# Nanobody design against a ribonuclease P protein

The target is the ribonuclease P protein component from the PVC group.

Target sequence: MSTRLPGAKYRSVFDSGRVLKGRLMSAWVVRKPDAGRQAGVVVSKKSFHDAVDRNRAKRIMREAFRLSVDQVPGDSDWVLVGRSSLRGKKVADVAAELRWMCGRC

Starting nanobody (both chains are numbered sequentially): QVQLVETGGGLVQPGGSLKLSCAASGSTSSIYEMGWYRQAPGKQRELVATMTYTGLTDSEDSVKGRFTISRDNAKNTVYLQMNSLKPEDTAVYYCNAEGADYGDDEYWGQGTQVTVSS

In silico complex, binder last:
């Protein structure tokens, strides 16, 4: 039910995931039988210097993933890395990019 | 929970070098970004250098070319190689770690003193 990637899975997704590069974010994606439509979200201090901005960017990516879950492969786990271009964007913008990514994984 | 332990601080002459280490223990698999801040007496804590799990780095302009951040992911350890040290680098240096997801997962070490003095 939860779309939140457990903390224990972040490193395996980063280490073995296929990278999809979008305009607003990059995604690491693994496809495996025990994965299940979950995403972690990260931003860097280089891209978002203010903690408030980092928290907003994470929140937007998290909500966009939740809204797009019908299009996410059922055997996939994700980590989404927000780029600075995400600043000022809305949930709908991120969801559109996620749909694009889901067509390519 | 994550615990951060800094080592490597000390007294050094101007022009000298030090290497700081910060080892993370506990629930470390969700840590995305680690780095170093410093605070001199009477000043605000400032960012020195950071590195993400994927190797993206950033550093304050005043230390570029002199300080190098590196990471050993197997040991959950970040290092700060400090060369050409100046008296103005004197500060308490703090290790910082930021978790990947839930926005309040930020951790700080207790700090290690670096003193650059003749």
């Amino acid at each position: 039910m939860s779309t939140r990637l457990p903390g224990a899975k972040y490193r395996s997704v980063f280490d073995s995931g296929r990278v999809l590069k979008g305009r607003l974010m990059s995604a690491w994606v693994v496809r495996k039988p025990d994965a299940g439509r979950q995403a972690g979200v990260v931003v860097s201090k280089k891209s978002f210097h203010d903690a408030v901005d980092r928290n907003r960017a994470k929140r937007i990516m998290r909500e966009a993933f939740r809204l797009s879950v019908d299009q996410v492969p059922g055997d996939s786990d994700w980590v989404l890395v927000g780029r600075s271009s995400l600043r000022g964007k809305k949930v709908a913008d991120v969801a559109a990019e996620l749909r694009w990514m889901c067509g390519r994984c | 929970q994550v615990q951060l332990v800094e080592t490597g601080g000390g007294l050094v002459q101007p022009g000298g070098s030090l290497k700081l280490s910060c080892a993370a223990s506990g629930s470390t698999s969700s840590i995305y970004e680690m780095g170093w801040y410093r605070q001199a007496p009477g000043k605000q804590r400032e960012l020195v250098a950071t590195m993400t799990y994927t190797g993206l780095t950033d550093s304050e302009d005043s230390v570029k070319g002199r300080f190098t951040i590196s990471r050993d992911n197997a040991k959950n350890t970040v290092y700060l190689q400090m060369n050409s040290l100046k008296p103005e680098d004197t500060a308490v240096y703090y290790c910082n770690a930021e978790g990947a997801d839930y926005g309040d997962d930020e951790y700080w070490g207790q700090g290690t003193q670096v003193t650059v003095s003749s």

All structures and outcomes here come from computational prediction, not measurement.

## Step 1

Binder Ala100, in the CDR3 loop, rests against target Tyr10. What is the net effect on binding of changing alanine 100 to proline?

A predicted loss, so the starting design remains the parent sequence. Proline still meets Tyr10, but its rigid ring may restrict the loop.

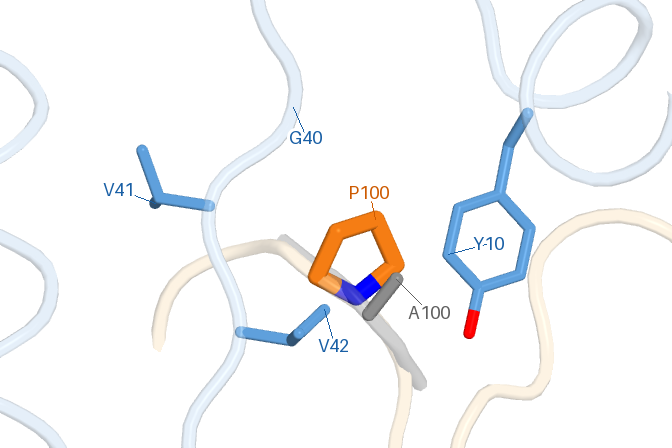
Alanine 100 to proline near target Tyr10 and Val42, with the old side chain gray, the new one orange and target residues blue. Only one of the repeated predictions is pictured each time, with dashes for its possible hydrogen bonds; only those that persist from model to model count as bonds in the text.

## Step 2

In CDR1, Ser29 hydrogen-bonds to target Gly7's backbone, and Tyr32 lies against target Phe14, Val42 and Val43. Would changing serine 29 to proline and tyrosine 32 to phenylalanine beat the parent sequence?

Probably not; it is predicted to fall far short, with no reliable binding arrangement. Both replacements remove a hydroxyl and proline stiffens the backbone, so either could be responsible.

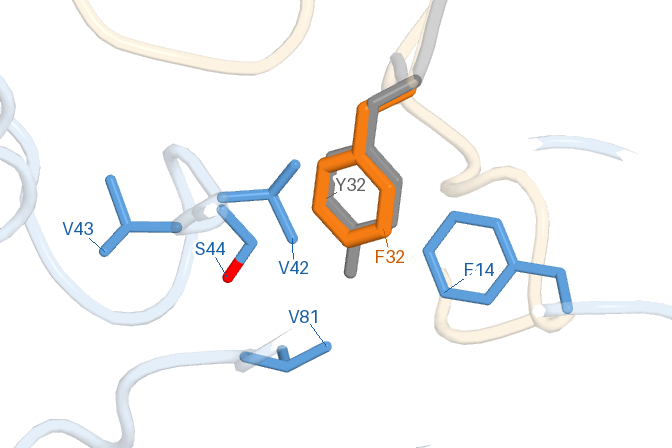
Tyrosine 32 to phenylalanine near target Phe14, Val42 and Val43.

## Step 3

In CDR3, Asp101 forms salt bridges with target Arg4 and Arg62 and a backbone hydrogen bond to Lys58; Tyr102 grazes Arg62. Does changing aspartate 101 to valine and tyrosine 102 to serine make a better binder?

No, a poorer one is predicted. Valine only brushes target Gly7 and Tyr10, serine grazes Arg62, and binder Glu98 loses its salt bridge to target Lys45. Lost charge pairing is a likely cause.

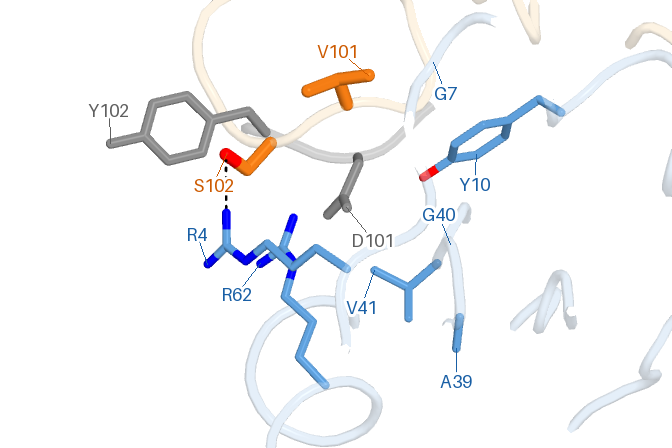
Aspartate 101 to valine and tyrosine 102 to serine near target Arg4, Tyr10 and Arg62.

## Step 4

Thr28 in CDR1 hydrogen-bonds through its backbone to target Arg11, and Leu56 in CDR2 leans on target Lys46. Does changing threonine 28 to valine and leucine 56 to isoleucine weaken binding?

No, predicted binding improves, and this becomes the parent sequence. Valine keeps the backbone bond while isoleucine hardly reaches Lys46, so the contacts do not explain the gain.

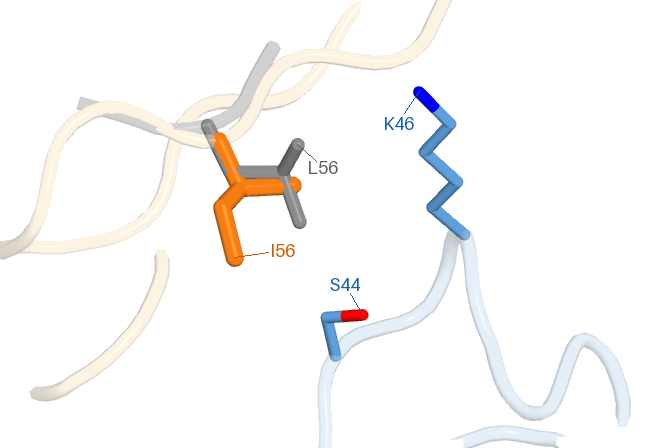
Leucine 56 to isoleucine near target Ser44 and Lys46.

## Step 5

Binder Ile56 grazes target Lys46, Asp58 rests against it, and Gly103 has no lasting contact. What is the net effect of changing isoleucine 56 to leucine, aspartate 58 to tryptophan and glycine 103 to aspartate?

A predicted gain, and all three are carried forward. Leu56 and Trp58 pack against Lys46, framework Leu47 now meets target Lys45, and Asp103 makes no steady contact. Binder Arg71 no longer sits near the like-charged target Arg11, though binder Gly99 loses a backbone bond to target Lys58. An aromatic ring suits lysine's long side chain, but the credit cannot be divided.

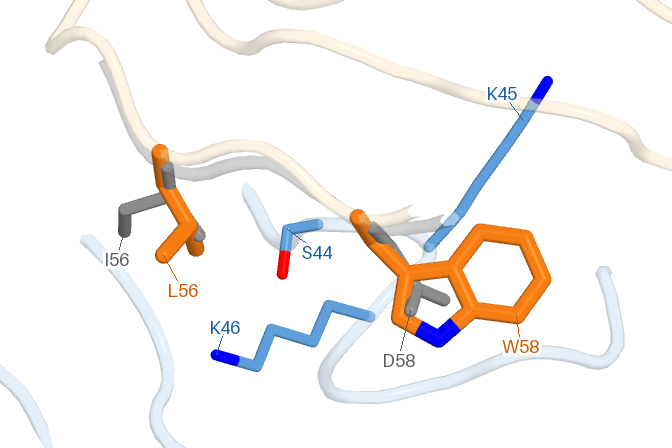
Aspartate 58 to tryptophan and isoleucine 56 to leucine near target Lys45 and Lys46.

## Step 6

Binder Ser30 sits against target Gly7, and Leu56 against target Lys46. Would changing serine 30 to lysine and leucine 56 to threonine beat the parent sequence?

Probably not; they are predicted to be about even, and the parent stays. Both contacts become glancing, suggesting that neither is essential.

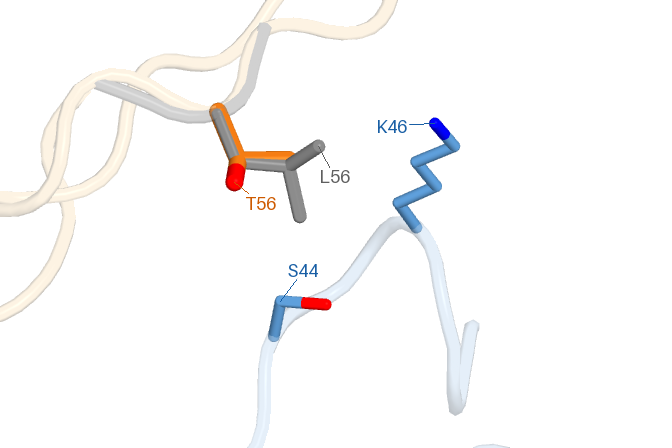
Leucine 56 to threonine near target Ser44 and Lys46.

## Step 7

Binder Tyr102 now lies against target Arg62. Does changing tyrosine 102 to glycine give a better binder?

No, the two are predicted to be on par, so tyrosine stays. Glycine only skims target Arg4 and Arg62; the ring apparently adds little.

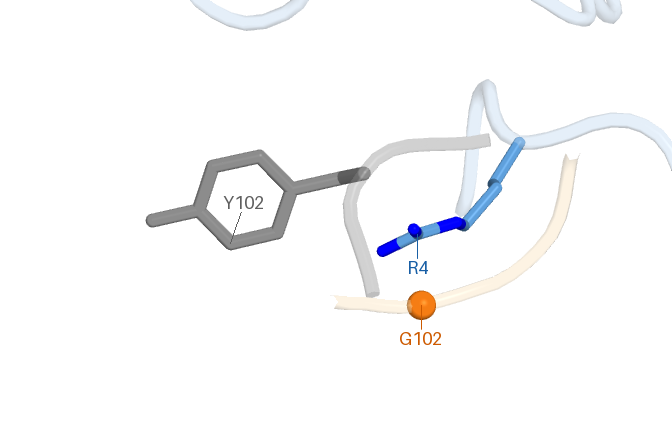
Tyrosine 102 to glycine near target Arg4, with the old binder laid onto the new pose.

## Step 8

Glu33 in CDR1 nestles against target Ser44 and Lys45, hydrogen-bonding to the latter's backbone. Does changing glutamate 33 to leucine weaken binding?

Yes, greatly, in the prediction, and no dependable complex emerges. Leucine's side chain cannot accept a hydrogen bond or complement this lysine-bearing loop's charge, which may explain the loss.

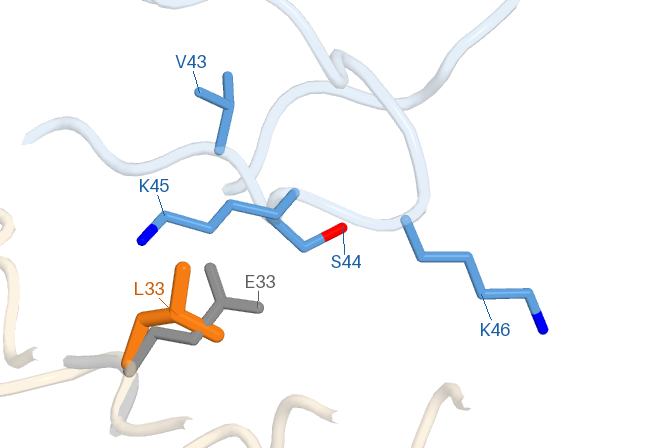
Glutamate 33 to leucine near target Ser44 and Lys45, with the variant laid onto the earlier pose.

## Step 9

Trp58 in CDR2 lies against target Lys46. What is the net effect of changing tryptophan 58 to glutamine?

A large predicted loss. Glutamine still meets Lys46, but binder Leu47 loses contact with target Lys45. The broad ring probably covers the lysine better and helps seat this loop.

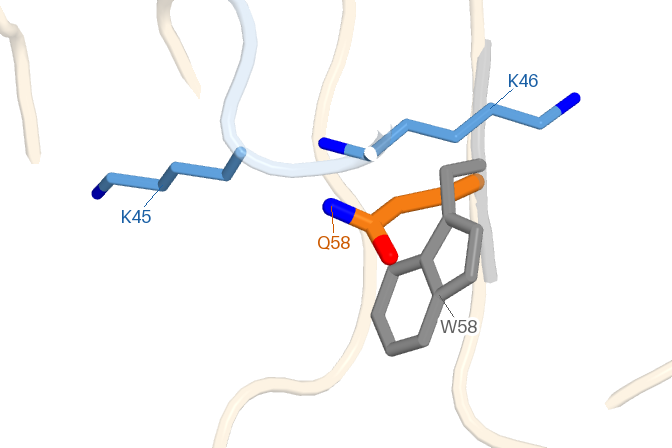
Tryptophan 58 to glutamine near target Lys45 and Lys46.

## Step 10

Tyr53 in CDR2 fits against the target helix at Arg11, Phe14 and Asp15, hydrogen-bonding to Asp15. Would changing tyrosine 53 to methionine beat the parent sequence?

Probably not; predicted binding is far worse. Methionine touches target Tyr10, Arg11 and Phe14 but loses Asp15. Binder Val28 also loses its bond to Arg11, and Ser30 its contact with target Gly7. Tyrosine's ring and hydroxyl seem to hold the binder in place along this helix.

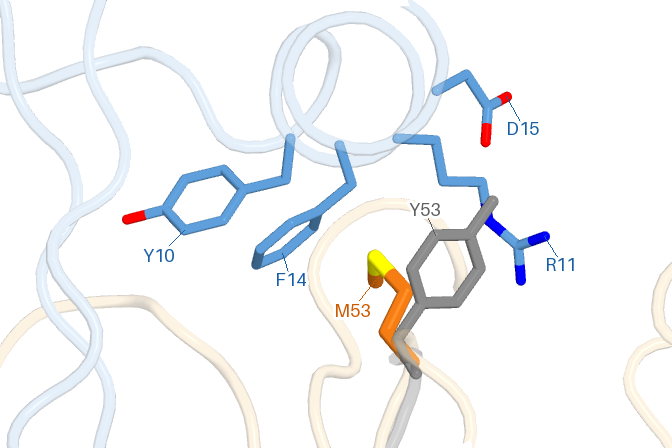
Tyrosine 53 to methionine near target Arg11, Phe14 and Asp15.

## Step 11

Binder Glu33 contacts target Ser44 and bonds to the Lys45 backbone. Does changing glutamate 33 to serine make a better binder?

No, a much poorer one is predicted, with no trustworthy placement. Polarity alone seems insufficient, as serine lacks glutamate's reach and charge.

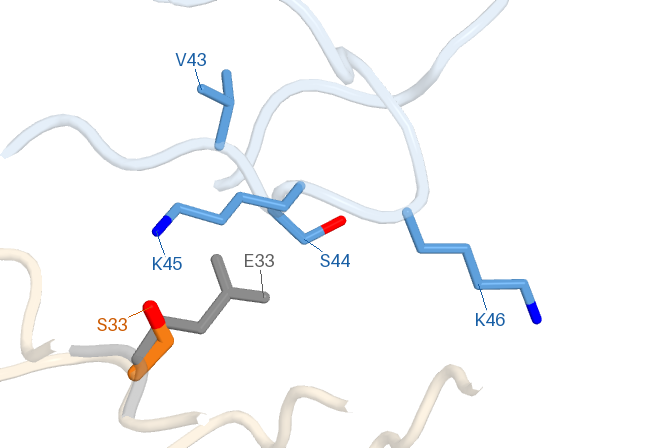
Glutamate 33 to serine near target Ser44 and Lys45, with the variant laid onto the earlier pose.

## Step 12

Binder Glu33 holds target Ser44 and Lys45, while Thr52 in CDR2 grazes Ser44. Does changing glutamate 33 to valine and threonine 52 to isoleucine weaken binding?

Yes, predicted binding falls sharply, and the arrangement becomes uncertain. Losing glutamate could account for this, leaving isoleucine's effect unknown.

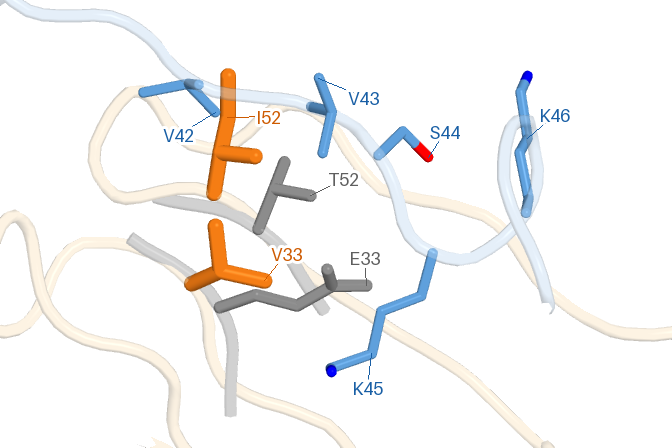
Glutamate 33 to valine and threonine 52 to isoleucine near target Ser44 and Lys45.

## Step 13

Binder Ser29 and Glu33 hydrogen-bond to the backbones of target Gly7 and Lys45, respectively. What is the net effect of changing serine 29 to glutamate and glutamate 33 to lysine?

A large predicted loss, without a convincing complex. Lys33 would bring positive charge to an already positive target loop, though Glu29 may also contribute.

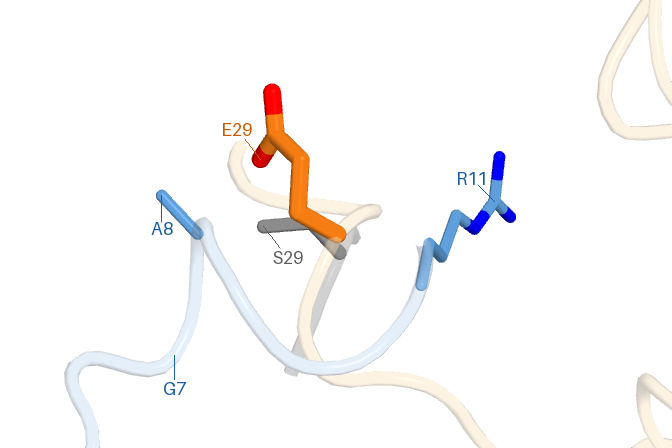
Serine 29 to glutamate near target Gly7, Ala8 and Arg11.

## Step 14

Binder Ala100 rests on target Tyr10. Would changing alanine 100 to glycine beat the parent sequence?

Most likely, yes; predicted binding improves, and this becomes the parent. Glycine lightly touches target Tyr10, Val41, Val42, Lys58 and Arg62. Binder Ser29 now meets target Ala8, while Ser30 gains a backbone bond to Gly7 and contact with Tyr10. A smaller, more flexible residue may let the loops settle closer, consistent with proline's loss.

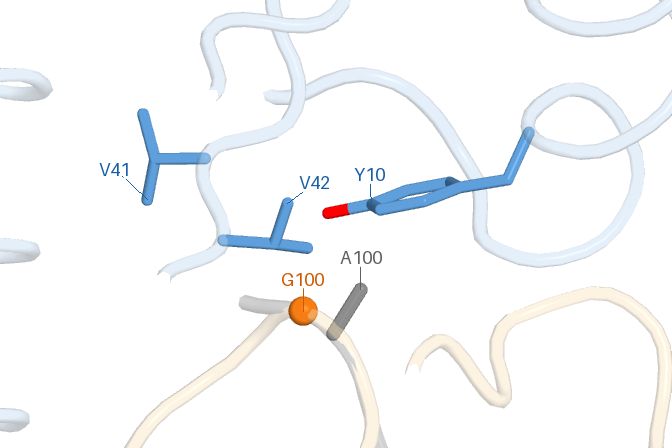
Alanine 100 to glycine near target Tyr10, Val41 and Val42.

## Step 15

Binder Tyr53 bonds to target Asp15, Thr54 lies against target Phe14 and Trp28, and Gly100 skims target Tyr10 and its surroundings. Does changing tyrosine 53 to phenylalanine, threonine 54 to asparagine and glycine 100 to asparagine give a better binder?

No, a far poorer one is predicted, with no secure placement. The missing hydroxyl, an amide against aromatic rings, or crowding at position 100 could each contribute.

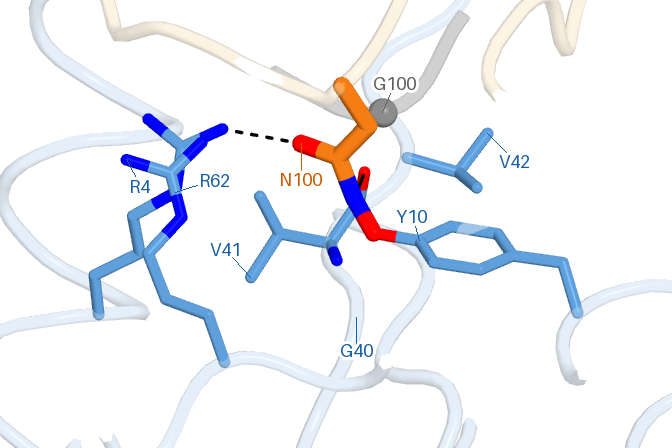
Glycine 100 to asparagine near target Tyr10, Val41 and Val42.

## Step 16

Binder Tyr32 covers target Phe14 and Val42 through Ser44, while Tyr53 meets target Arg11, Phe14 and Asp15. Does changing tyrosine 32 to methionine and tyrosine 53 to serine weaken binding?

Yes, severely, according to the prediction, which finds no reliable complex. Removing both rings probably strips away much of the packing around Phe14.

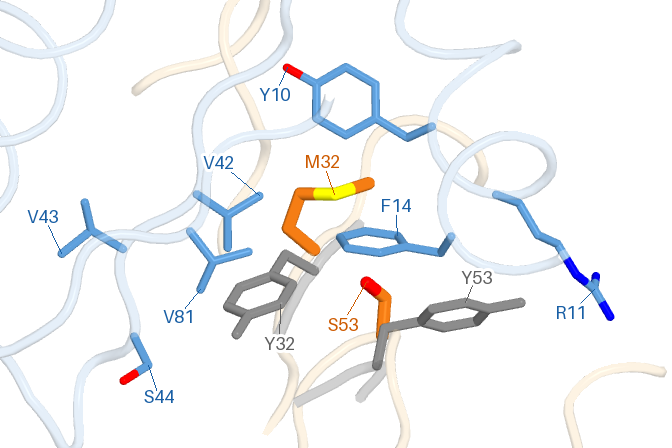
Tyrosine 32 to methionine and tyrosine 53 to serine near target Arg11, Phe14 and Val42.

## Step 17

Binder Tyr32 lies on target Phe14 and Val42 through Ser44, Glu33 bonds to target Lys45, and Asp101 pairs with target Arg4. What is the net effect of changing tyrosine 32 to leucine, glutamate 33 to aspartate and aspartate 101 to tryptophan?

A large predicted loss, with the binder's position unresolved. Aspartate may be too short at position 33, but losing a ring and a salt bridge could matter as much.

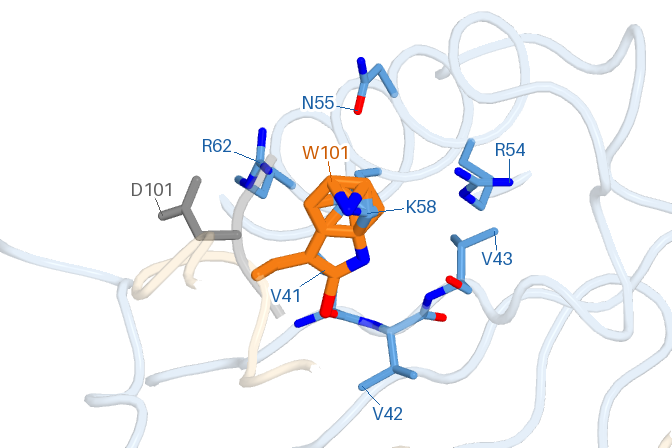
Aspartate 101 to tryptophan near target Arg54, Lys58 and Arg62.

## Step 18

Binder Val28 hydrogen-bonds through its backbone to target Arg11. Would changing valine 28 to threonine beat the parent sequence?

Probably not; predicted binding is about equal, so valine stays. The bond persists, as it needs no particular side chain, and binder Asp101 gains a backbone bond to target Arg4 without evident benefit.

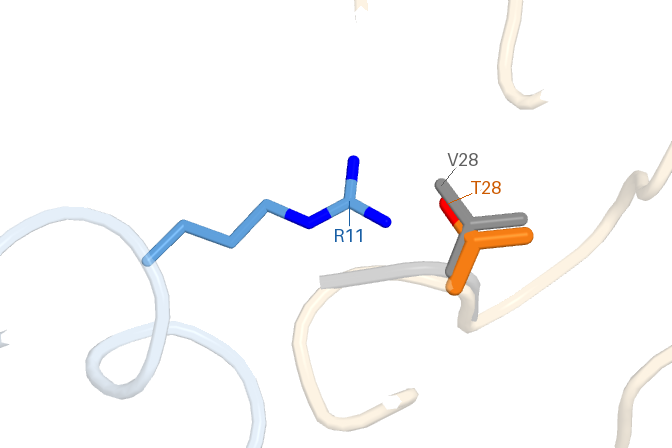
Valine 28 to threonine near target Arg11.

## Step 19

Binder Leu56 leans on target Lys46. Does changing leucine 56 to alanine make a better binder?

No, they are predicted to be on par, and leucine stays. Alanine makes no lasting contact, suggesting that this packing is dispensable with Trp58 present.

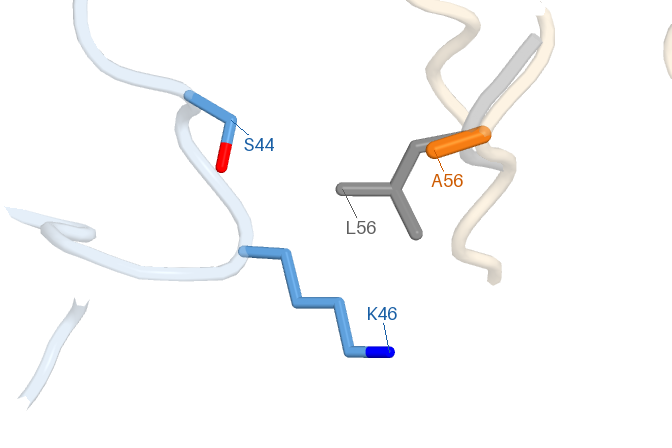
Leucine 56 to alanine near target Ser44 and Lys46.

## What does this target want from a binder?

The best design comes from step 14 and is predicted to bind far better than the start, with a confidently modelled interface. It carries threonine 28 to valine, aspartate 58 to tryptophan, alanine 100 to glycine and glycine 103 to aspartate.

Final sequence: QVQLVETGGGLVQPGGSLKLSCAASGSVSSIYEMGWYRQAPGKQRELVATMTYTGLTWSEDSVKGRFTISRDNAKNTVYLQMNSLKPEDTAVYYCNAEGGDYDDDEYWGQGTQVTVSS

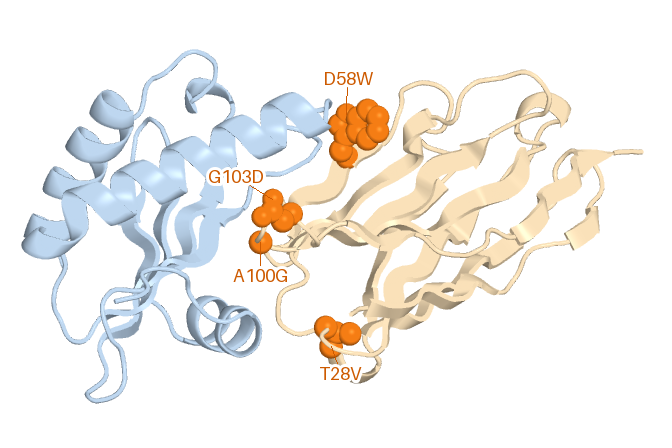
The final complex, with the target pale blue, the binder pale orange and side chains differing from the start as orange spheres.

The predictions favor binder Glu33 at the target's Lys45 backbone, Tyr53 against the helix at Phe14 and Asp15, a broad Trp58 ring against Lys46, and a small, flexible Gly100 near Tyr10. Single replacements support each choice.

They also favor keeping Tyr32 on the target's Phe14 and valine patch and Asp101 near its Arg4, although these change only alongside other positions. Binder Glu98 and Glu106 pair with the target's positive Lys45 and Arg54, but remain untested. Binder positions 28, 30, 56 and 102 tolerate the alternatives tried in the neutral steps.

The modelled outcomes argue against replacing Glu33, giving up the rings at 53 and 58, stiffening position 100, or removing acidic groups that face this positively charged surface.